Recognition of putative enoyl-CoA hydratase 1 by a minibinder

The surface that the binder covered on this bacterial target, putative enoyl-CoA hydratase 1, was a patchwork of short helical segments, strands and loops, with aromatic rings and prolines lying among charged side chains. The binder was a small helical protein of 87 residues. All structures and effects on binding described here were computed, and none was measured.

Target sequence: MKITLEQLEAKVGQEVGLSDWLVVDQEMISTFGKLTFDEQFIHMDPERAKTETPFGGTIAHGFLTLSLASKFGLETLPDLEGRTMGINYGFDKIRFLHPVVSGKRIRGRFTLESLTRKGEGQVLQELGVSIEIEGVESPALVAKWLTMSIFEEVTA

Starting binder sequence: MLTKEDIDEIFDIVLKAVKKAHEEDEEGWIDEKTYNEKIKLSQEFKDFFLNRIRDNKKVPLNNVPLKAIYNDLSEEDYYIIRDIILK

Co-folded model of the target and the binder:
Amino acid sequence: MKITLEQLEAKVGQEVGLSDWLVVDQEMISTFGKLTFDEQFIHMDPERAKTETPFGGTIAHGFLTLSLASKFGLETLPDLEGRTMGINYGFDKIRFLHPVVSGKRIRGRFTLESLTRKGEGQVLQELGVSIEIEGVESPALVAKWLTMSIFEEVTA
Amino acid sequence: MLTKEDIDEIFDIVLKAVKKAHEEDEEGWIDEKTYNEKIKLSQEFKDFFLNRIRDNKKVPLNNVPLKAIYNDLSEEDYYIIRDIILK
């Protein structure tokens, strides 16, 4: 369902999305490690991680967890009436707080912290992001995510 | 050859850094629940290494990315911990 930009503005300071849970399994972690050339044993070798680290198993790369913010956002953030493009503009701050052990579920929680009209059909959103871990009181990470929405220019 | 006393010293530094970061967190990024979870995690890590010493097993402390997990550690604290590990 689409909402207007005015309706989204009314949500500043509020939670605007909470995704479904996603299992972070070993296949996902191993694929990411191979893709990004970070094949450290704490990610890639379950038996060694179990016996040689206090994690009890392998852990997800912090960057894997961060990259999933896009998936969680696509699932749950409001769609805007008249938007022709959304741009992953950047992050102002990221803090990694807790490891995600292979087999745990995570989800994204999004708060709209600000919305700024930039002119020429551009709207900058600042989103508070928390990637939660099922059963763990600390999120895996928190971040301030910047997205730019582009709206179709209206001609007379 | 890490001793029990070495592990105690390392994790005393870690726990103090976690507490200080929580106390100085003006933006509220580390709420009480997150702080408690970080303390719990730190104790679990400490116990893992203490149990390995008790069991006469290798103590692979450098396999845990303490700096990446505890980004609250000051540069000074990190070097103190590193010196204990590498002695």

The first mutant combined T34V, E44K and K58E. Binder Thr34, in the second helix, had rested against target Ser138, while Glu44 and Lys58 had no lasting contact. Compared with the starting design, the mutant was predicted to enhance affinity, and it became the best design so far. Val34 reached target Leu97 as well as Ser138, Lys44 grazed Pro54 and Phe55, and Glu58 made no steady contact. Binder Glu37 and Lys38 also gained hydrogen bonds to the target backbone. A methyl in place of a hydroxyl plausibly suited Leu97, although no edit could be credited alone.

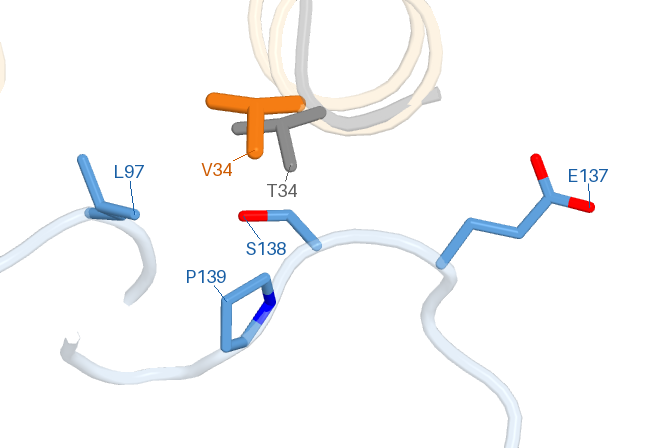
T34V near target Leu97, Glu137, Ser138 and Pro139, with the old side chain in gray, the new in orange and target residues in blue. Only one of the repeated predictions is pictured each time, with dashes for its possible hydrogen bonds; only those that persist from model to model count as bonds in the text.

E37L replaced a binder glutamate that lay along target Val136, Glu137 and Ser138 and hydrogen-bonded to the backbone of Glu137, despite their like charges. Under this edit, predicted binding was worse, and it was dropped. Leucine still touched Glu137 and Ser138 but lost Val136 and the hydrogen bond, and the bond from binder Lys38 also disappeared. These losses apparently outweighed any relief of repulsion.

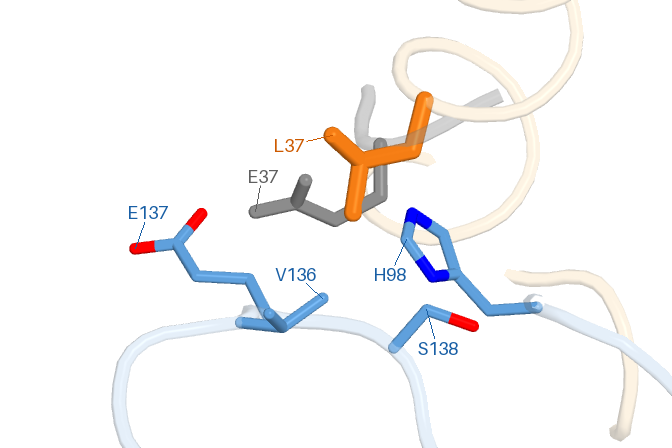
E37L beside target His98, Val136, Glu137 and Ser138.

K38Y changed the binder lysine that donated a hydrogen bond to the backbone of target Leu97. In the model, it appeared to leave the binder worse at binding, and it was not kept. Tyrosine leaned on Leu97 without the bond, suggesting that a ring was a poor substitute for a flexible donor.

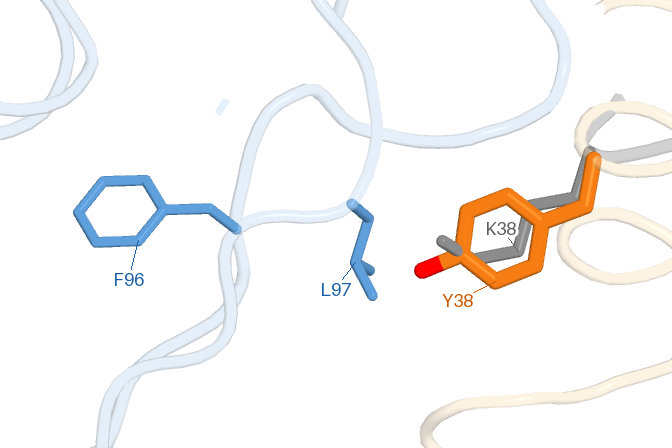
K38Y with target Phe96 and Leu97.

E37D shortened the binder glutamate that ran along the target's Val136–Ser138 loop. The binder was now expected to bind less readily, so Glu37 stayed. Aspartate hydrogen-bonded to target His98 and Ser138 but no longer reached Val136 or Glu137, and binder Lys33 and Lys38 lost their contacts too. With the charge unchanged, reach was the likely difference.

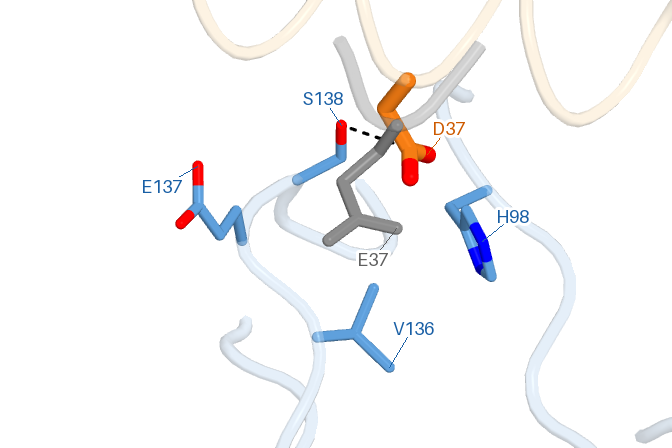
E37D among target His98, Val136, Glu137 and Ser138.

F45L removed a ring in the binder's second helix that sat against target Pro54 and Phe55. For this variant, the computed strength of binding shrank, and phenylalanine was retained. Leucine kept only Pro54. Aromatic faces stack well against proline and other rings, and the smaller side chain probably could not span both partners.

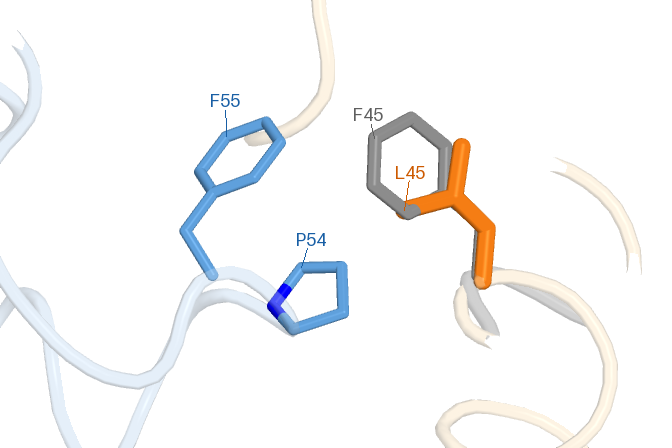
F45L against target Pro54 and Phe55.

The next mutant carried K33N, F45W and N71S. Binder Lys33 had touched target Glu137, Phe45 had covered Pro54 and Phe55, and Asn71 had hydrogen-bonded to the backbone of Phe96. Compared with the best design so far, it was predicted to reduce affinity and was set aside. Asn33 and Trp45 kept the old partners, while Ser71 only brushed target Arg95. The lost bond, the missing positive charge near Glu137 or the bulkier ring could each have contributed.

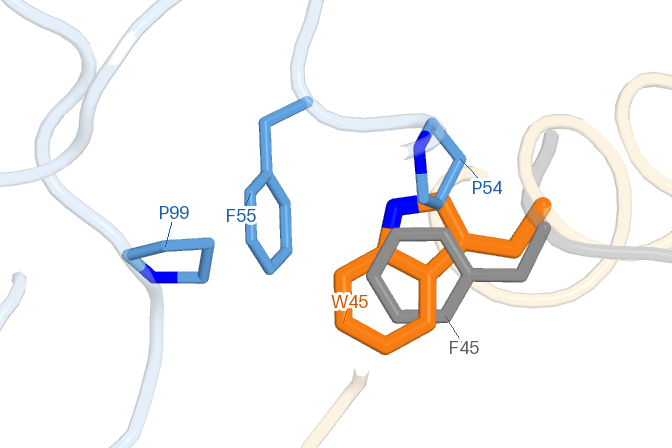
F45W near target Pro54, Phe55 and Pro99.

K38E reversed the charge of the binder lysine bonded to the backbone of target Leu97. Modelled binding was worse under this edit, which was discarded. Glu38 hardly met Leu97. A carboxylate cannot donate a hydrogen bond to a backbone carbonyl, which may explain the result.

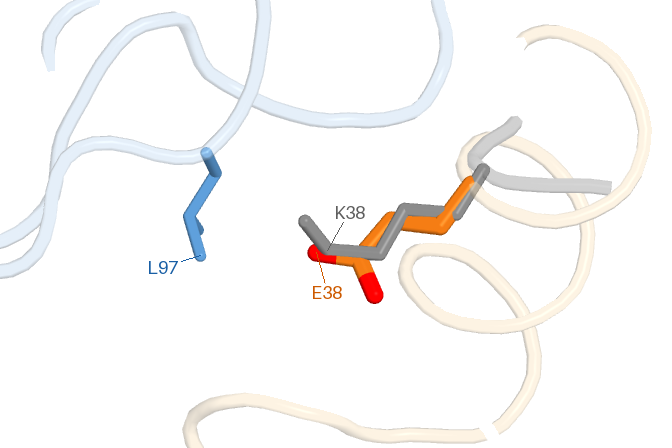
K38E beside target Leu97.

H22R altered a residue in the binder's first helix that had no steady contact with the target. In the model, it appeared to leave the binder better at binding, and this mutant became the best design so far. Arg22 made no steady contact either. Elsewhere, binder Glu27 gained a salt bridge to target Lys144 and Lys44 settled against Pro54, while the Lys38 hydrogen bond vanished, so that bond was evidently dispensable. The effect was presumably indirect, and the contacts did not reveal its cause.

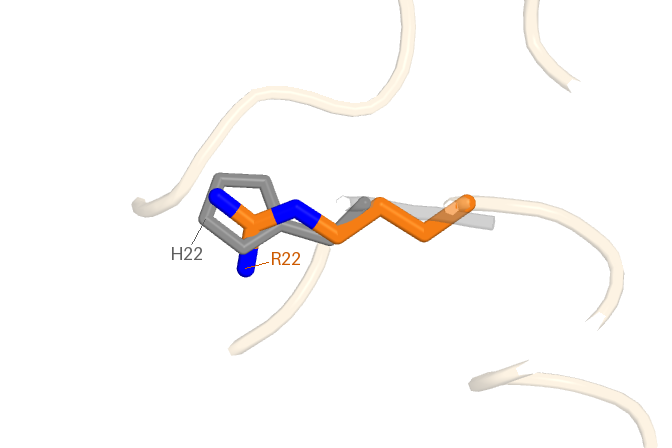
H22R, with no target residue close enough to be drawn.

K33E, V34I and I69V were made together. Binder Lys33 had been skimming target Glu137, Val34 lay against Leu97 and Ser138, and Ile69, in the third helix, touched Phe55. The binder was now predicted to bind far less readily, and none of the edits was kept. Ile34 added target Pro139 and Val69 still met Phe55, but Glu33 placed a negative charge beside Glu137, and binder Glu37 lost Val136. Repulsion at this acidic loop was a plausible cause, though it was not isolated.

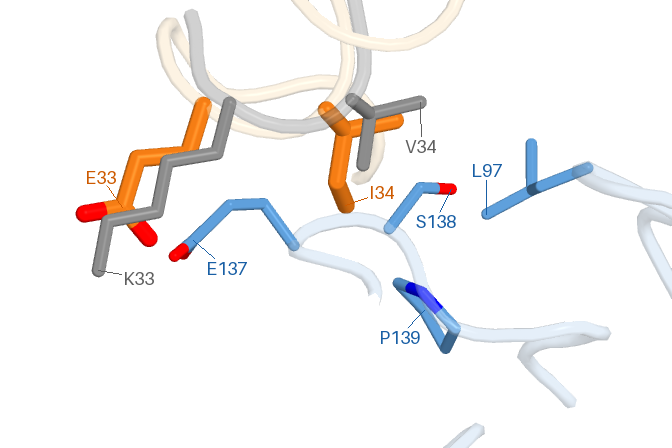
V34I and K33E near target Leu97, Glu137, Ser138 and Pro139.

K67M, I69Q and N71H all fell in the binder's third helix. Lys67 had no regular partner, Ile69 touched target Phe55, and Asn71 bonded to the backbone of Phe96. For this variant, the predicted strength of binding grew, making it the best design so far. The new residues did little directly: Gln69 grazed Phe96, and Met67 and His71 had no steady contact. However, binder Phe48 gained target Thr51, Asn62 met Phe41, and Asn63 bonded to the backbone of Glu52, while Lys44 and Pro65 lost their contacts. The binder may have settled into a better fit, for which no single edit could be credited.

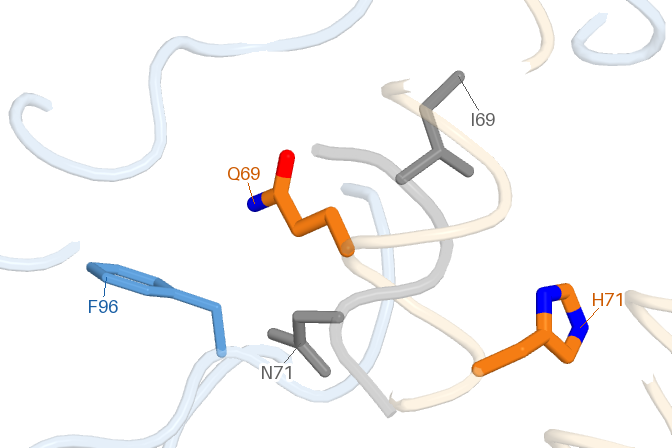
I69Q and N71H near target Phe96, with the old binder laid onto the new pose.

Another mutant joined E37A, F45T and P60K. Binder Glu37 had held the target's Val136–Ser138 loop, Phe45 had covered Pro54 and Phe55, and Pro60 had rested on Glu52. Compared with the best design so far, it was predicted to reduce affinity greatly and was abandoned. Lys60 formed a salt bridge with Glu52, but Ala37 scarcely reached Ser138 and Thr45 kept only Pro54. Binder Glu27 and Leu41 lost contacts as well. Trimming two well-placed side chains probably cost more than an ion pair could repay.

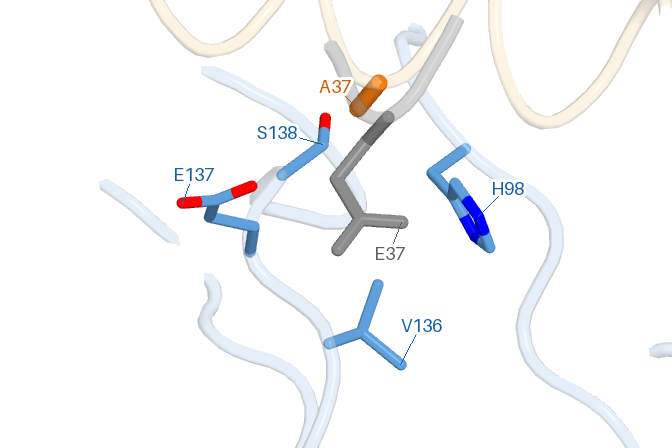
E37A near target His98, Val136, Glu137 and Ser138.

F45L was then tried in the newer background, where binder Phe45 still lay against target Pro54 and Phe55. Under this edit, computed binding was worse, and Phe45 remained. Leucine again missed Phe55, and binder Phe48 lost Thr51, although Lys44 regained Pro54. The repeat strengthened the inference that this position needed to reach both rings.

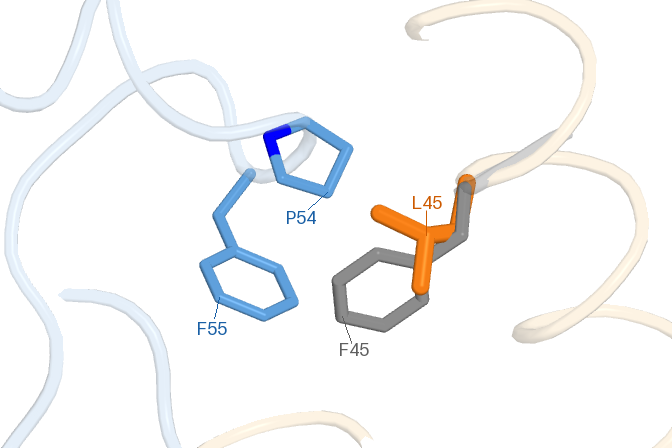
F45L in the newer background, beside target Pro54 and Phe55.

E27F, W29F and E37D came next. In a binder loop, Glu27 had touched target Lys93 and paired with Lys144, and Trp29 had spread over Lys93, Arg95 and Val142 through Lys144; Glu37 lay along the Val136–Ser138 loop. In the model, the edits appeared to leave the binder worse at binding, and they were not adopted. Phe27 kept Lys93 without the salt bridge, Phe29 lost Ala143, and Asp37 bonded to His98 but let go of Val136 and Glu137. Because E37D had been unfavorable alone, the cost of the other edits remained uncertain.

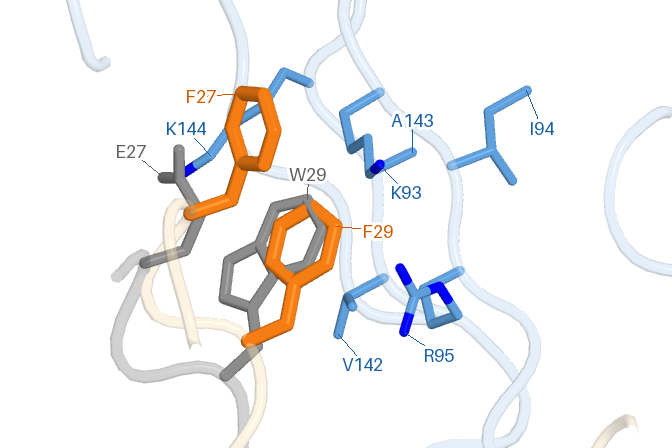
W29F and E27F over target Lys93, Arg95, Val142, Ala143 and Lys144.

F45Y, F48V and L66A changed three hydrophobic binder residues. Phe45 had met target Pro54 and Phe55, Phe48 had stretched from Thr51 to Pro54, and Leu66 had touched Ile42 and Phe55. The binder was now expected to bind less readily, and the mutant was rejected. Tyr45 kept both partners, but Val48 held only Pro54, Ala66 just grazed Phe55, and binder Arg52 lost its bond to the backbone of Thr51. Reduced packing at positions 48 and 66 seemed the likeliest reason, despite some gains elsewhere.

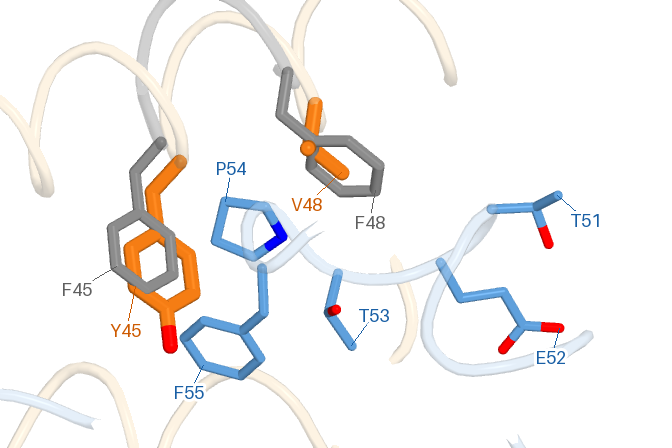
F48V and F45Y along target Thr51, Glu52, Thr53, Pro54 and Phe55.

L41D put an acid in place of the binder leucine that rested on target Pro99. For this variant, the modelled strength of binding shrank, so Leu41 was kept. Aspartate traded Pro99 for a hydrogen bond to target His98, which probably did not repay the lost nonpolar contact and the cost of stripping water from a charge.

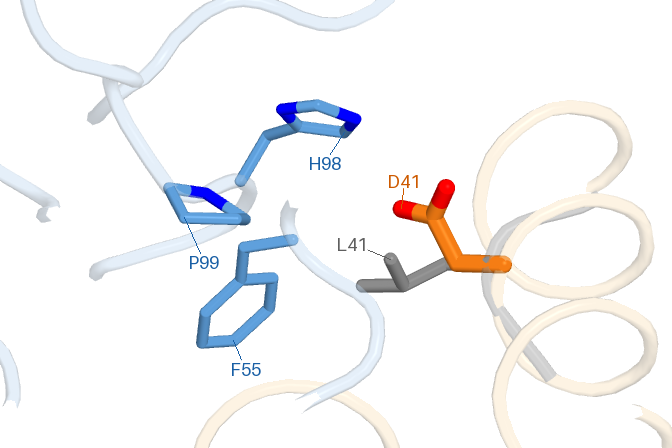
L41D near target Phe55, His98 and Pro99.

F45K, F48Y and D72A were combined. The binder's two phenylalanines had covered the target from Thr51 to Phe55, and Asp72 had formed a salt bridge with Arg95. Compared with the best design so far, the mutant was predicted to reduce affinity sharply and was not pursued. Lys45 still lay against Pro54 and Phe55, and Tyr48 hydrogen-bonded to the backbone from Thr51 to Thr53, but Ala72 had no partner, and binder Pro60 and Leu66 lost Glu52 and Ile42, respectively. A charge on a nonpolar patch and the broken salt bridge were both plausible causes.

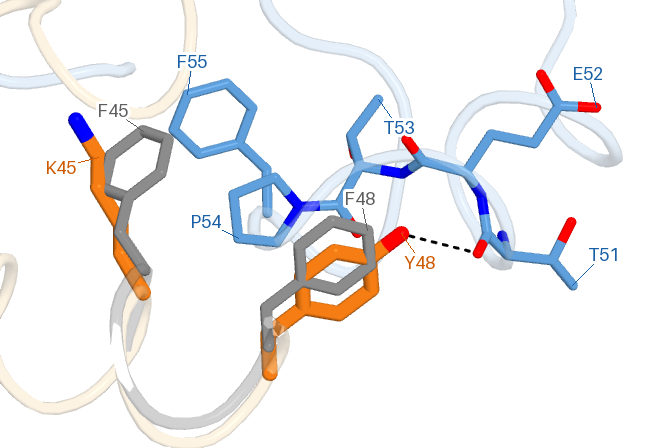
F48Y and F45K along target Thr51, Glu52, Thr53, Pro54 and Phe55.

E37Q, Y70Q and D72S replaced binder Glu37 on the target's Val136–Ser138 loop, Tyr70 against Leu97, His98 and Pro99, and Asp72 opposite Arg95. Under these edits, predicted binding was far worse, and they were dropped. Both glutamines hydrogen-bonded to His98, Gln70 through its backbone, but Gln37 lost Glu137, Gln70 lost Leu97, and Ser72 left Arg95 unpaired. The new bonds apparently could not offset these losses, whose separate shares were unknown.

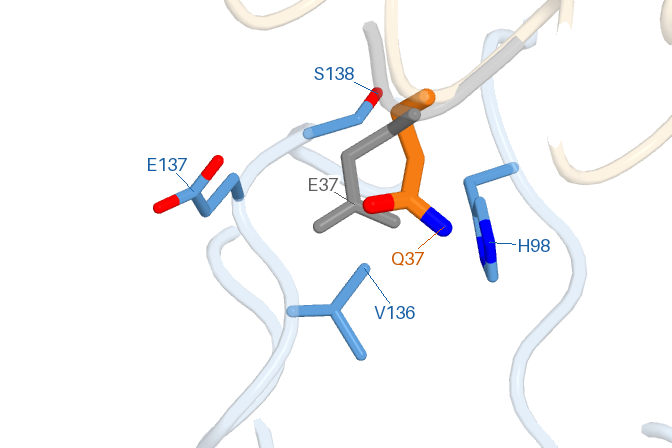
E37Q among target His98, Val136, Glu137 and Ser138.

The best design overall was the mutant that added K67M, I69Q and N71H to the earlier T34V, E44K, K58E and H22R. It was predicted to bind far better than the starting design, with a confidently modelled interface.

Final binder sequence: MLTKEDIDEIFDIVLKAVKKAREEDEEGWIDEKVYNEKIKLSQKFKDFFLNRIRDNKEVPLNNVPLMAQYHDLSEEDYYIIRDIILK

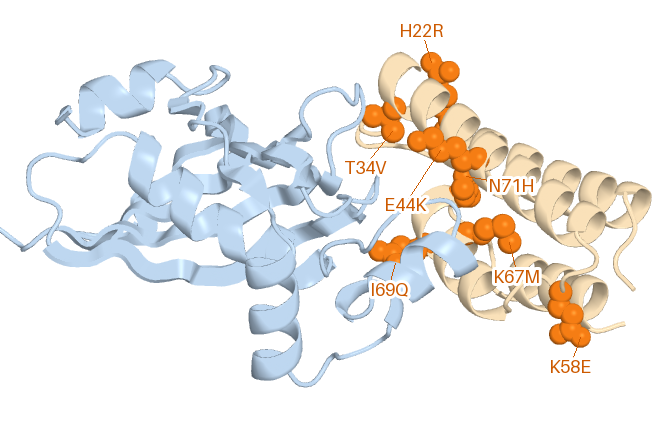
The final complex, with the target in pale blue, the binder in pale orange and side chains that differ from the start as orange spheres.

The predictions favored large hydrophobic side chains over the target's prolines and neighboring nonpolar residues. Single edits supported binder Phe45 against Pro54 and Phe55, and Leu41 against Pro99. Evidence from combined edits was consistent with keeping Phe48 along Thr51 to Pro54, Leu66 against Ile42 and Phe55, Tyr70 along Leu97 to Pro99, Val34 beside Leu97, and Trp29 across the strands.

Among polar residues, the predictions favored glutamate at binder position 37, long enough to follow the Val136–Ser138 loop and bond to its backbone, and lysine over tyrosine or glutamate at 38. Less directly, they favored acids at binder positions 27 and 72, facing target Lys144 and Arg95, and no added acid at 33 beside Glu137. They disfavored shrinking the interface rings and trading existing packing for hydrogen bonds to target His98, an exchange that never accompanied a predicted gain.